Editing an antibody against a molybdopterin synthase sulfur carrier subunit

The target was the molybdopterin synthase sulfur carrier subunit of a Chloroflexota bacterium.

Target sequence: MSVSIYIPSPFRTITGSKDYISAVGNTVEDILDSIEEQYPGFSHLVFDEQHKLPGHINIYLNNQEIHEIEGLQTKVRSGDQLAIIPALAGGTM

Starting antibody Fv, numbered sequentially along each chain: VH: EVKLQQSGAELARPGTSVKLSCKASGYTFTFDVNQWIKQRPGQGLEWIGAVDTSNGETRFSQKFKGKATLTADKSSSTAYMQLSSLSSEDSAVYFCARELFNLKGKKFELEYYWGQGTSVTVSA VL: DIVMTQSQKFMSTSIGDRVSITCKASQNIYYLLAWYQQKPGQSPKLLIYSASTRYTGVPDRFIGSESGTDFTLTISNMQSEDLADYFCQQFYSSPAAFGAGTKLELK

Structure prediction before any mutation:
Amino acid sequence: MSVSIYIPSPFRTITGSKDYISAVGNTVEDILDSIEEQYPGFSHLVFDEQHKLPGHINIYLNNQEIHEIEGLQTKVRSGDQLAIIPALAGGTM
Amino acid sequence: EVKLQQSGAELARPGTSVKLSCKASGYTFTFDVNQWIKQRPGQGLEWIGAVDTSNGETRFSQKFKGKATLTADKSSSTAYMQLSSLSSEDSAVYFCARELFNLKGKKFELEYYWGQGTSVTVSA
Amino acid sequence: DIVMTQSQKFMSTSIGDRVSITCKASQNIYYLLAWYQQKPGQSPKLLIYSASTRYTGVPDRFIGSESGTDFTLTISNMQSEDLADYFCQQFYSSPAAFGAGTKLELK
């Protein structure tokens, strides 16, 4: 599945100043792992030591935060839009 | 237009409780986190805690554990804060705040909203 | 708990000046800091999030920067409408502590 991913400003030094990139995968986790293959160092920005999302990282699939679906195991379809968003309030949960 | 509407001013006696509300309107998000902030007259901002309006999970500053109870009604997009065992130190303006991200065309935009504040006055 | 220290409670300034307000975190919070402006009788308004990203509609004269655990809000070419209280807030962990605030005043 090919998706478009919004990259927040703090992460763009890793993605070559791009605010949107494309990646393929079946789940949100697959997509994020695919980004690491394209942009070495990316995983240190979005995953903790246990390969989980830290509380200060929110991921939206279209307009829905993935905690409300199946988290990293949320399935994606071609043409979906992901956004990686450093949380304000959500980071404190 | 997105709006956080807080409940009206409260006048309360010591030892009683009040329940404040913060209702979001003008958007259709299924997830948000509602923060609560205290400001005493002429003083700074003090974080009380937060509630996830989708699942009811809460976090608190240690100072406010036992003082504040946070709840949410997902269907009405309303967050609540109950303040118990009121004293003069609880006299303050209480704000709620929420973040949301909207997909507008092909761009995600951060939007961040504060309620207008609710004044609580506890008179001995 | 993370303590956010705004060491200057008051700062005197003049219209047209460059003003820098500082906030220091007691531990690493990465870029997870916001700056707010508050005028008397009003709710706070978000100025900067993610340490350096201006919120929509915020004038270019407001600049957020970081160095380690030191965070700075700079106002270039200070305007009369910029006279307000300024707060930082960290979003790295609960409790999401605020700094005590800095009031900008005219000399």
């Amino acid at each position: 599945m090919s998706v478009s991913i919004y990259i927040p400003s703090p992460f763009r030094t890793i993605t070559g100043s791009k605010d949107y990139i494309s990646a393929v995968g079946n789940t949100v986790e697959d997509i994020l792992d695919s980004i690491e293959e394209q942009y070495p160092g990316f995983s240190h920005l979005v995953f903790d030591e246990q390969h989980k999302l830290p509380g200060h990282i929110n991921i939206y699939l279209n307009n829905q935060e993935i905690h409300e679906i199946e988290g990293l195991q949320t399935k994606v379809r071609s043409g979906d839009q992901l956004a990686i968003i450093p949380a304000l309030a959500g980071g404190t949960m | 237009e997105v709006k956080l509407q807080q409940s009206g001013a409260e006048l309360a006696r010591p030892g009683t409780s009040v329940k404040l509300s913060c209702k979001a309107s003008g958007y259709t998000f299924t997830f948000d986190v509602n923060q609560w902030i205290k400001q005493r007259p002429g003083q700074g901002l003090e974080w009380i805690g937060a509630v996830d309006t989708s699942n009811g999970e809460t976090r608190f500053s240690q100072k406010f554990k036992g003082k504040a109870t946070l709840t949410a009604d997902k269907s009405s997009s309303t967050a609540y804060m109950q303040l118990s065992s009121l004293s003069s130190e609880d006299s303050a303006v209480y704000f709620c705040a929420r973040e949301l991200f909207n997909l507008k065309g092909k761009k995600f935009e951060l939007e961040y909203y504060w309620g207008q504040g609710t004044s609580v006055t506890v008179s001995a | 708990d993370i303590v956010m220290t705004q060491s200057q409670k008051f700062m005197s300034t003049s219209i047209g000046d460059r003003v820098s307000i500082t906030c220091k975190a007691s531990q690493n919070i990465y870029y997870l800091l916001a700056w707010y402006q508050q005028k008397p009788g009003q709710s706070p308004k978000l100025l900067i999030y993610s340490a350096s990203t201006r919120y929509t509609g915020v004038p270019d004269r407001f600049i957020g920067s970081e160095s380690g655990t030191d965070f700075t809000l700079t106002i270039s070419n200070m305007q009369s409408e910029d006279l307000a209280d300024y707060f930082c807030q960290q979003f790295y962990s609960s409790p999401a502590a605020f700094g005590a605030g800095t009031k900008l005043e005219l000399k």

Every binding outcome here was computed from predicted structures, and nothing was measured.

The first mutant combined heavy-chain V33→Y in CDR-H1 with light-chain L32→F in CDR-L1. The valine had rested against target G90 and M93, the leucine against target H56. This variant was predicted to bind less tightly than the starting design, which was kept. No reliable pose emerged, and neither edit could be blamed separately.

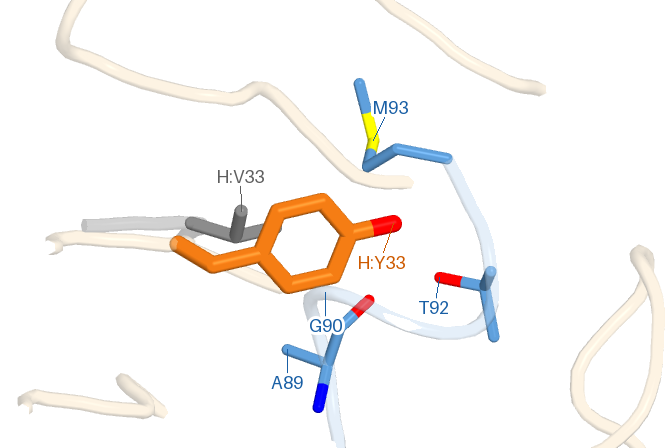
Heavy-chain V33→Y is overlaid on the earlier pose near target A89, G90, T92 and M93, with the old side chain gray, the new one orange and the target blue. Throughout, dashed lines are the polar contacts of just the one model drawn; the text goes by what most predictions agree on, which may be fewer bonds.

Next came light-chain Y30→R in CDR-L1 and F91→Y in CDR-L3. The tyrosine had no consistent contact, while the phenylalanine lay against target L88 and A89. Predicted binding rose sharply, and both edits were carried forward. In a shifted pose, R30 hydrogen-bonded to the backbone of target H44 and F47, and Y91 kept L88 but left A89. Light-chain Y31 gained hydrogen bonds to target H56 and the L45 backbone. Arginine's long reach and several donor groups plausibly suited backbone carbonyls, though this pair alone could not apportion credit.

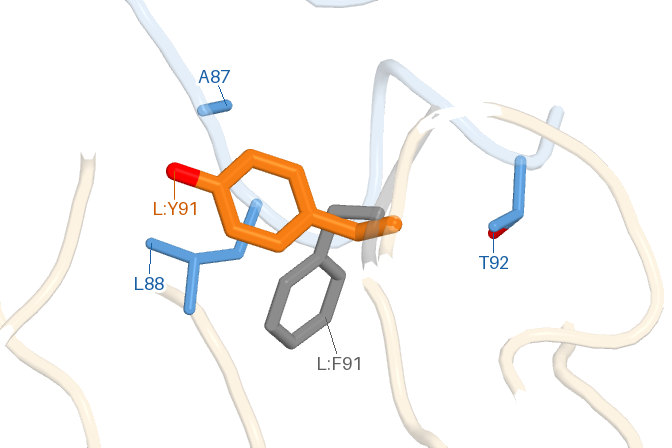
Light-chain F91→Y is shown near target A87, L88 and T92, with the old binder overlaid on the new pose.

Light-chain L32→F was then tried alone, at the leucine touching target H56. With it installed, the antibody was predicted to be a superior binder, and it became the best design so far. F32 still met H56, which lost its contacts with light-chain Y31 but gained hydrogen bonds with the backbones of light-chain Y91 and Y92. A flat ring may have seated the histidine better against CDR-L3. The result also cast suspicion on heavy-chain V33→Y in the first mutant, although the background had changed.

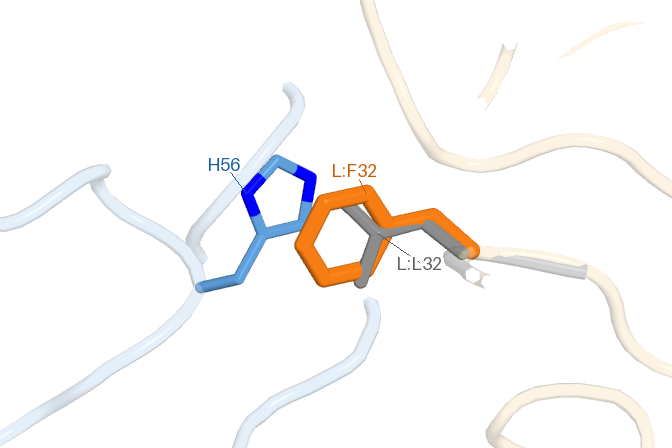
Light-chain L32→F is shown beside target H56.

Light-chain Y92→W replaced a CDR-L3 residue whose backbone hydrogen-bonded to target H56. The calculation predicted poorer binding, and the edit was dropped. Tryptophan preserved the bond and added packing against H56, but heavy-chain F101 lost target Y60. The larger ring may have gained local contact at the expense of fit elsewhere.

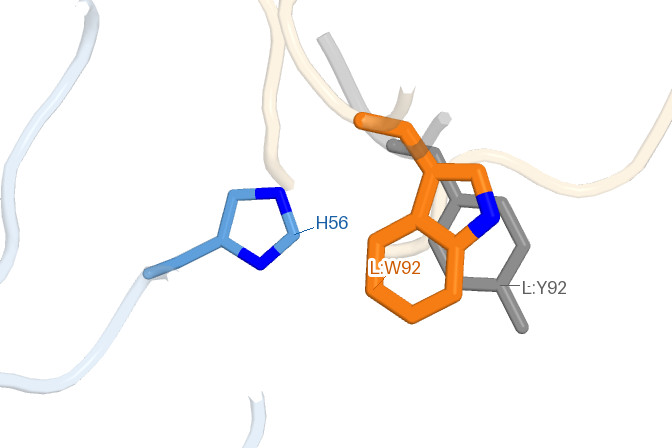
Light-chain Y92→W is shown beside target H56.

In CDR-H3, heavy-chain L110→F was paired with Y112→L. The leucine had nestled against target L88, which the tyrosine only grazed. The variant was predicted to be a much worse binder than the best design so far and was set aside. Both replacements met L88 much as before, and light-chain Y31 gained target F11, so the contacts did not explain the drop.

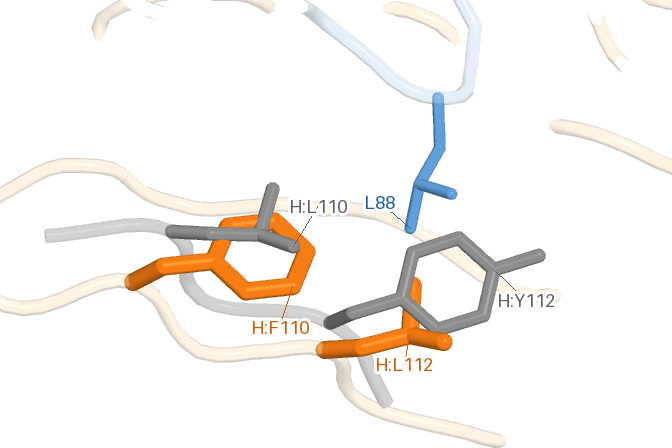
Heavy-chain L110→F and Y112→L are shown near target L88, with the old binder overlaid on the new pose.

Another mutant joined heavy-chain T58→R in CDR-H2 to light-chain F32→E. The threonine had just brushed target M93, and the phenylalanine lay against target H56. This variant was expected to bind far more weakly and was discarded. R58 stayed peripheral. E32 hydrogen-bonded to H56, but the histidine's bonds to the light-chain Y91 and Y92 backbones vanished. The new polar partner perhaps displaced a better arrangement, though either edit could have contributed.

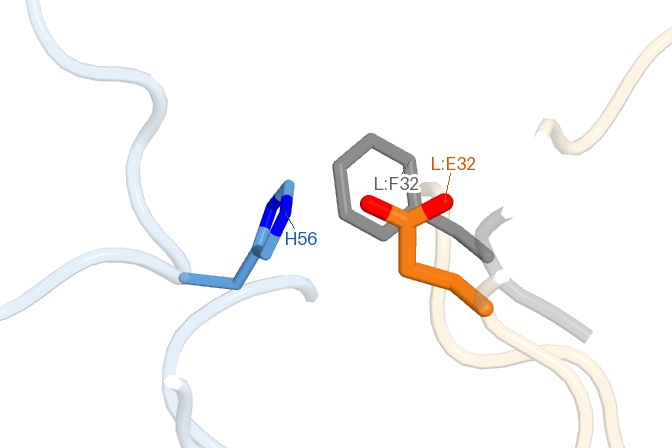
Light-chain F32→E is shown beside target H56.

Heavy-chain L110→R was tested with light-chain Y91→M. Both old side chains had touched target L88, and Y91 also engaged target H56. The predicted call was a steep fall in binding, so neither was kept. R110 traded L88 for a hydrogen bond to the target P86 backbone. M91 touched L88 and A89, but both CDR-L3 bonds to H56 disappeared. That loss, or a charge beside the nonpolar L88, could have been responsible.

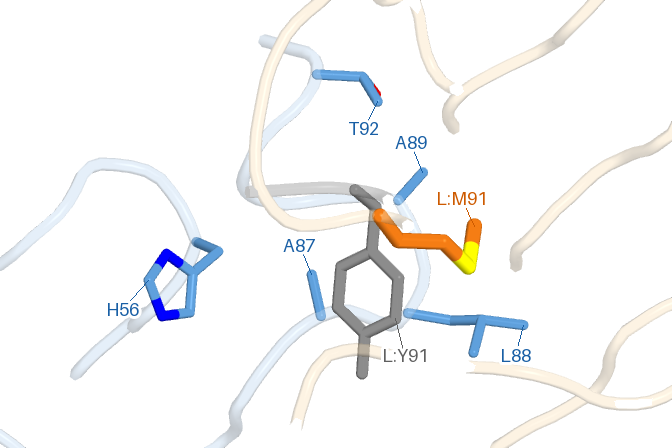
Light-chain Y91→M is shown near target H56, A87, L88, A89 and T92.

Light-chain T53→V altered a CDR-L2 residue lying against target S9 and P10. With valine in place, the antibody was modelled as an inferior binder, and threonine stayed. V53 kept P10 but lost S9. Since the two side chains are similar in shape, the hydroxyl probably made a better neighbor for the polar serine.

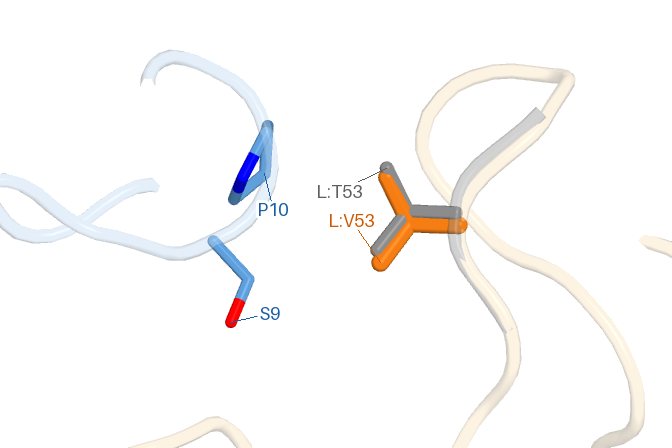
Light-chain T53→V is shown near target S9 and P10.

Heavy-chain E99→Q in CDR-H3 came with light-chain F32→Q. The glutamate had touched target A87 and L88 and hydrogen-bonded to the L88 and A89 backbone, while the phenylalanine met target H56. Modelling suggested much poorer binding, and the pair was dropped. No dependable pose was found. A carboxylate can accept bonds from successive backbone NH groups more readily than an amide, but the loss of the F32 ring was an equally possible cause.

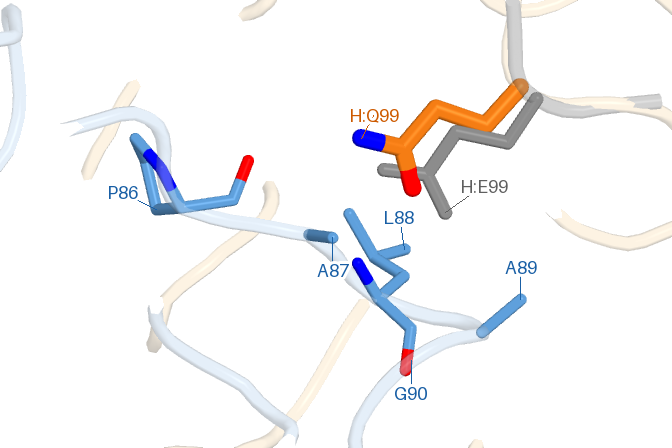
Heavy-chain E99→Q is overlaid on the earlier pose near target P86, A87, L88, A89 and G90.

Light-chain S50→D changed a small CDR-L2 residue touching target P10. The variant was computed to be a far worse binder than the best design so far and was not retained. D50 lay against target P10 and P86, and the pose shifted, with heavy-chain L103 losing target Y60 and heavy-chain F108 moving from target I85 to Q81 and L82. Burying a charge between prolines, which have no backbone NH to offer it, was probably costly.

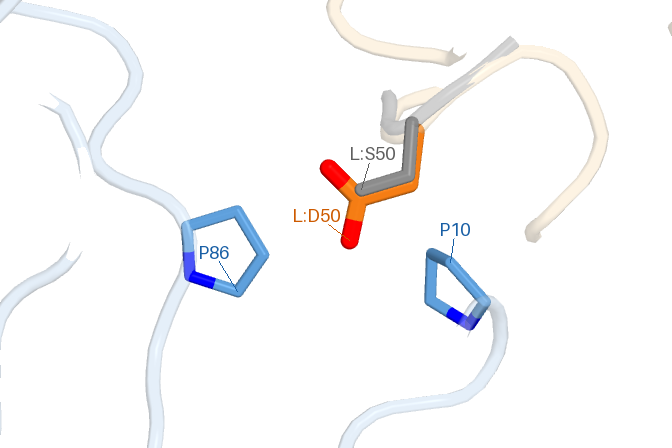
Light-chain S50→D is shown near target P10 and P86, with the old binder overlaid on the new pose.

Heavy-chain D52→W in CDR-H2 was combined with light-chain R30→S. The aspartate had scarcely reached target M93, whereas the arginine bonded to the target H44 backbone. This variant was predicted to bind far less tightly and was rejected. It gave no trustworthy pose. Serine was presumably too short to reach H44, though the bulky tryptophan may also have interfered.

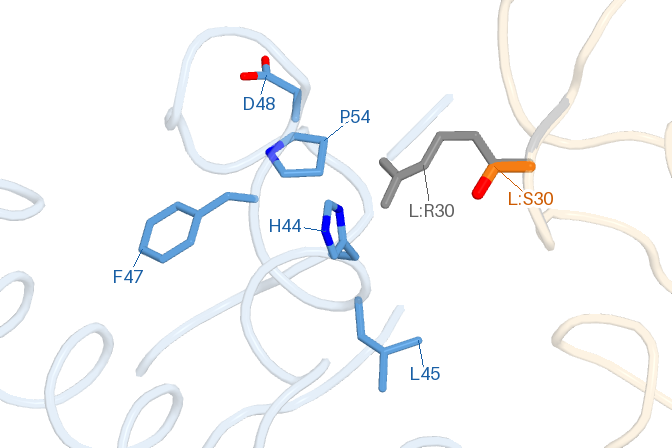
Light-chain R30→S is overlaid on the earlier pose near target H44, L45, F47, D48 and P54.

Light-chain R30→Y, on its own, restored the starting residue in place of the arginine bonded to target H44. Predicted binding went sharply down, so arginine stayed. Y30 found no lasting contact, and heavy-chain T30 and L103 both lost target Y60. This reversion isolated position 30, suggesting that the arginine's backbone bond helped hold the whole pose.

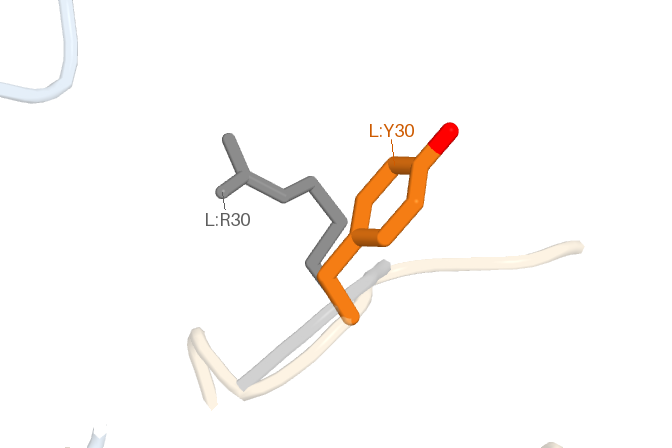
Light-chain R30→Y is shown with the old binder overlaid on the new pose and no target residue near enough to draw.

Light-chain Y49→R replaced a framework ring lying against target P10 and L88. With this edit, the antibody was predicted to be a greatly inferior binder, and tyrosine was retained. R49 hydrogen-bonded to target S9 but gave up both nonpolar contacts, and heavy-chain L110 slid from L88 to target I85 and A87. One polar bond apparently could not replace the ring's packing.

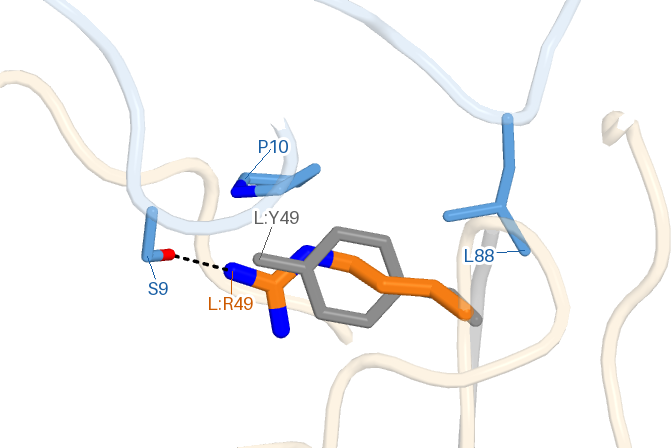
Light-chain Y49→R is shown near target S9, P10 and L88.

Light-chain Y92→K revisited the residue whose backbone bonded to target H56. The prediction pointed to much poorer binding, and the edit was dropped. No convincing pose remained to explain why. Together with the tryptophan result, this suggested that the side chain mattered even though the bond came from the backbone.

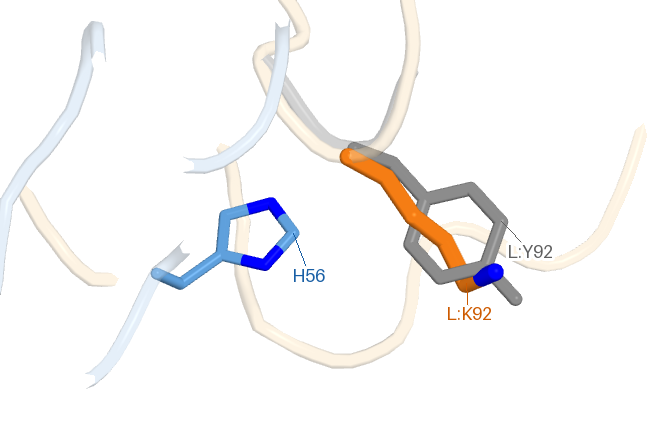
Light-chain Y92→K is overlaid on the earlier pose beside target H56.

Heavy-chain V33→L was paired with heavy-chain F108→W in CDR-H3. The valine had touched target A89 and M93, and the phenylalanine covered target Y6, A83 and I85. The variant was predicted to be a much worse binder than the best design so far and was abandoned. Its pose could not be placed with confidence. Both edits added bulk at existing contacts, so crowding at either was plausible.

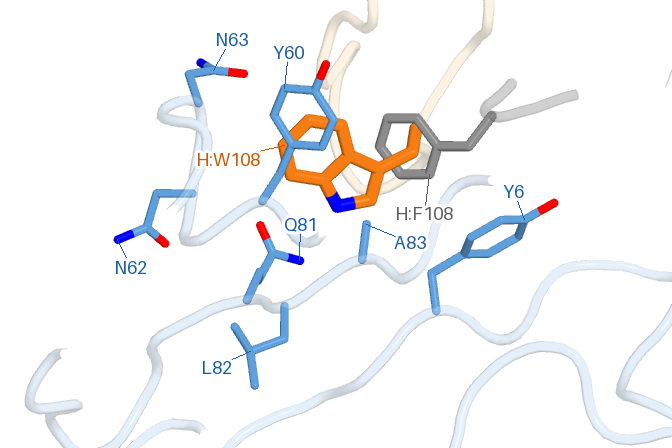
Heavy-chain F108→W is shown near target Y6, Y60, N62, N63, Q81, L82 and A83.

Light-chain F32→M was tried with light-chain Y91→F. Both rings had met target H56, and Y91 also touched target L88. This variant was predicted to bind less tightly, and neither edit was kept. M32 still touched H56, while F91 lay against target L88, A89 and T92. H56 lost both CDR-L3 backbone bonds and paired again with light-chain Y31. Either edit could have undone the arrangement around the histidine.

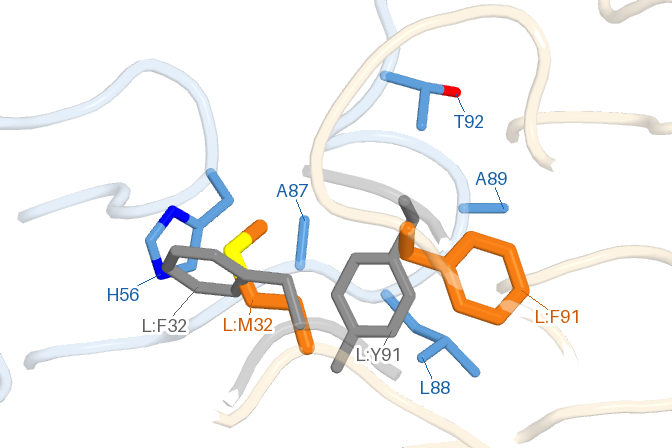
Light-chain Y91→F and F32→M are shown near target H56, A87, L88, A89 and T92.

The best design overall carried light-chain Y30→R, L32→F and F91→Y. It had a confidently modelled interface and was predicted to bind far better than the start.

Final design: VH: EVKLQQSGAELARPGTSVKLSCKASGYTFTFDVNQWIKQRPGQGLEWIGAVDTSNGETRFSQKFKGKATLTADKSSSTAYMQLSSLSSEDSAVYFCARELFNLKGKKFELEYYWGQGTSVTVSA VL: DIVMTQSQKFMSTSIGDRVSITCKASQNIRYFLAWYQQKPGQSPKLLIYSASTRYTGVPDRFIGSESGTDFTLTISNMQSEDLADYFCQQYYSSPAAFGAGTKLELK

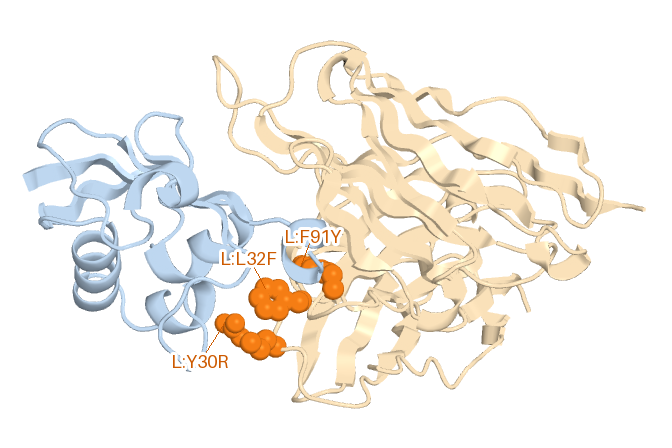
The final complex is shown with the target pale blue, the binder pale orange and the side chains that differ from the start as orange spheres.

For this target, the predictions favored arginine at light-chain 30 to reach the target H44 backbone, and phenylalanine at light-chain 32 against target H56, with tyrosines at light-chain 91 and 92 bonding to that histidine through their backbones. Around target S9, P10 and L88, they favored light-chain Y49 for its ring, S50 as a small neutral residue and T53 for its hydroxyl.

On the heavy chain, the favored design kept E99 bonded to the target L88 and A89 backbone, L110 against L88, a compact V33 beside target A89 and M93, and F108 over target Y6, A83 and I85. These were edited only in pairs, so their individual importance was less certain. The predictions argued against adding charge near target P10 and L88, enlarging side chains already in contact, and trading established packing for a single new hydrogen bond.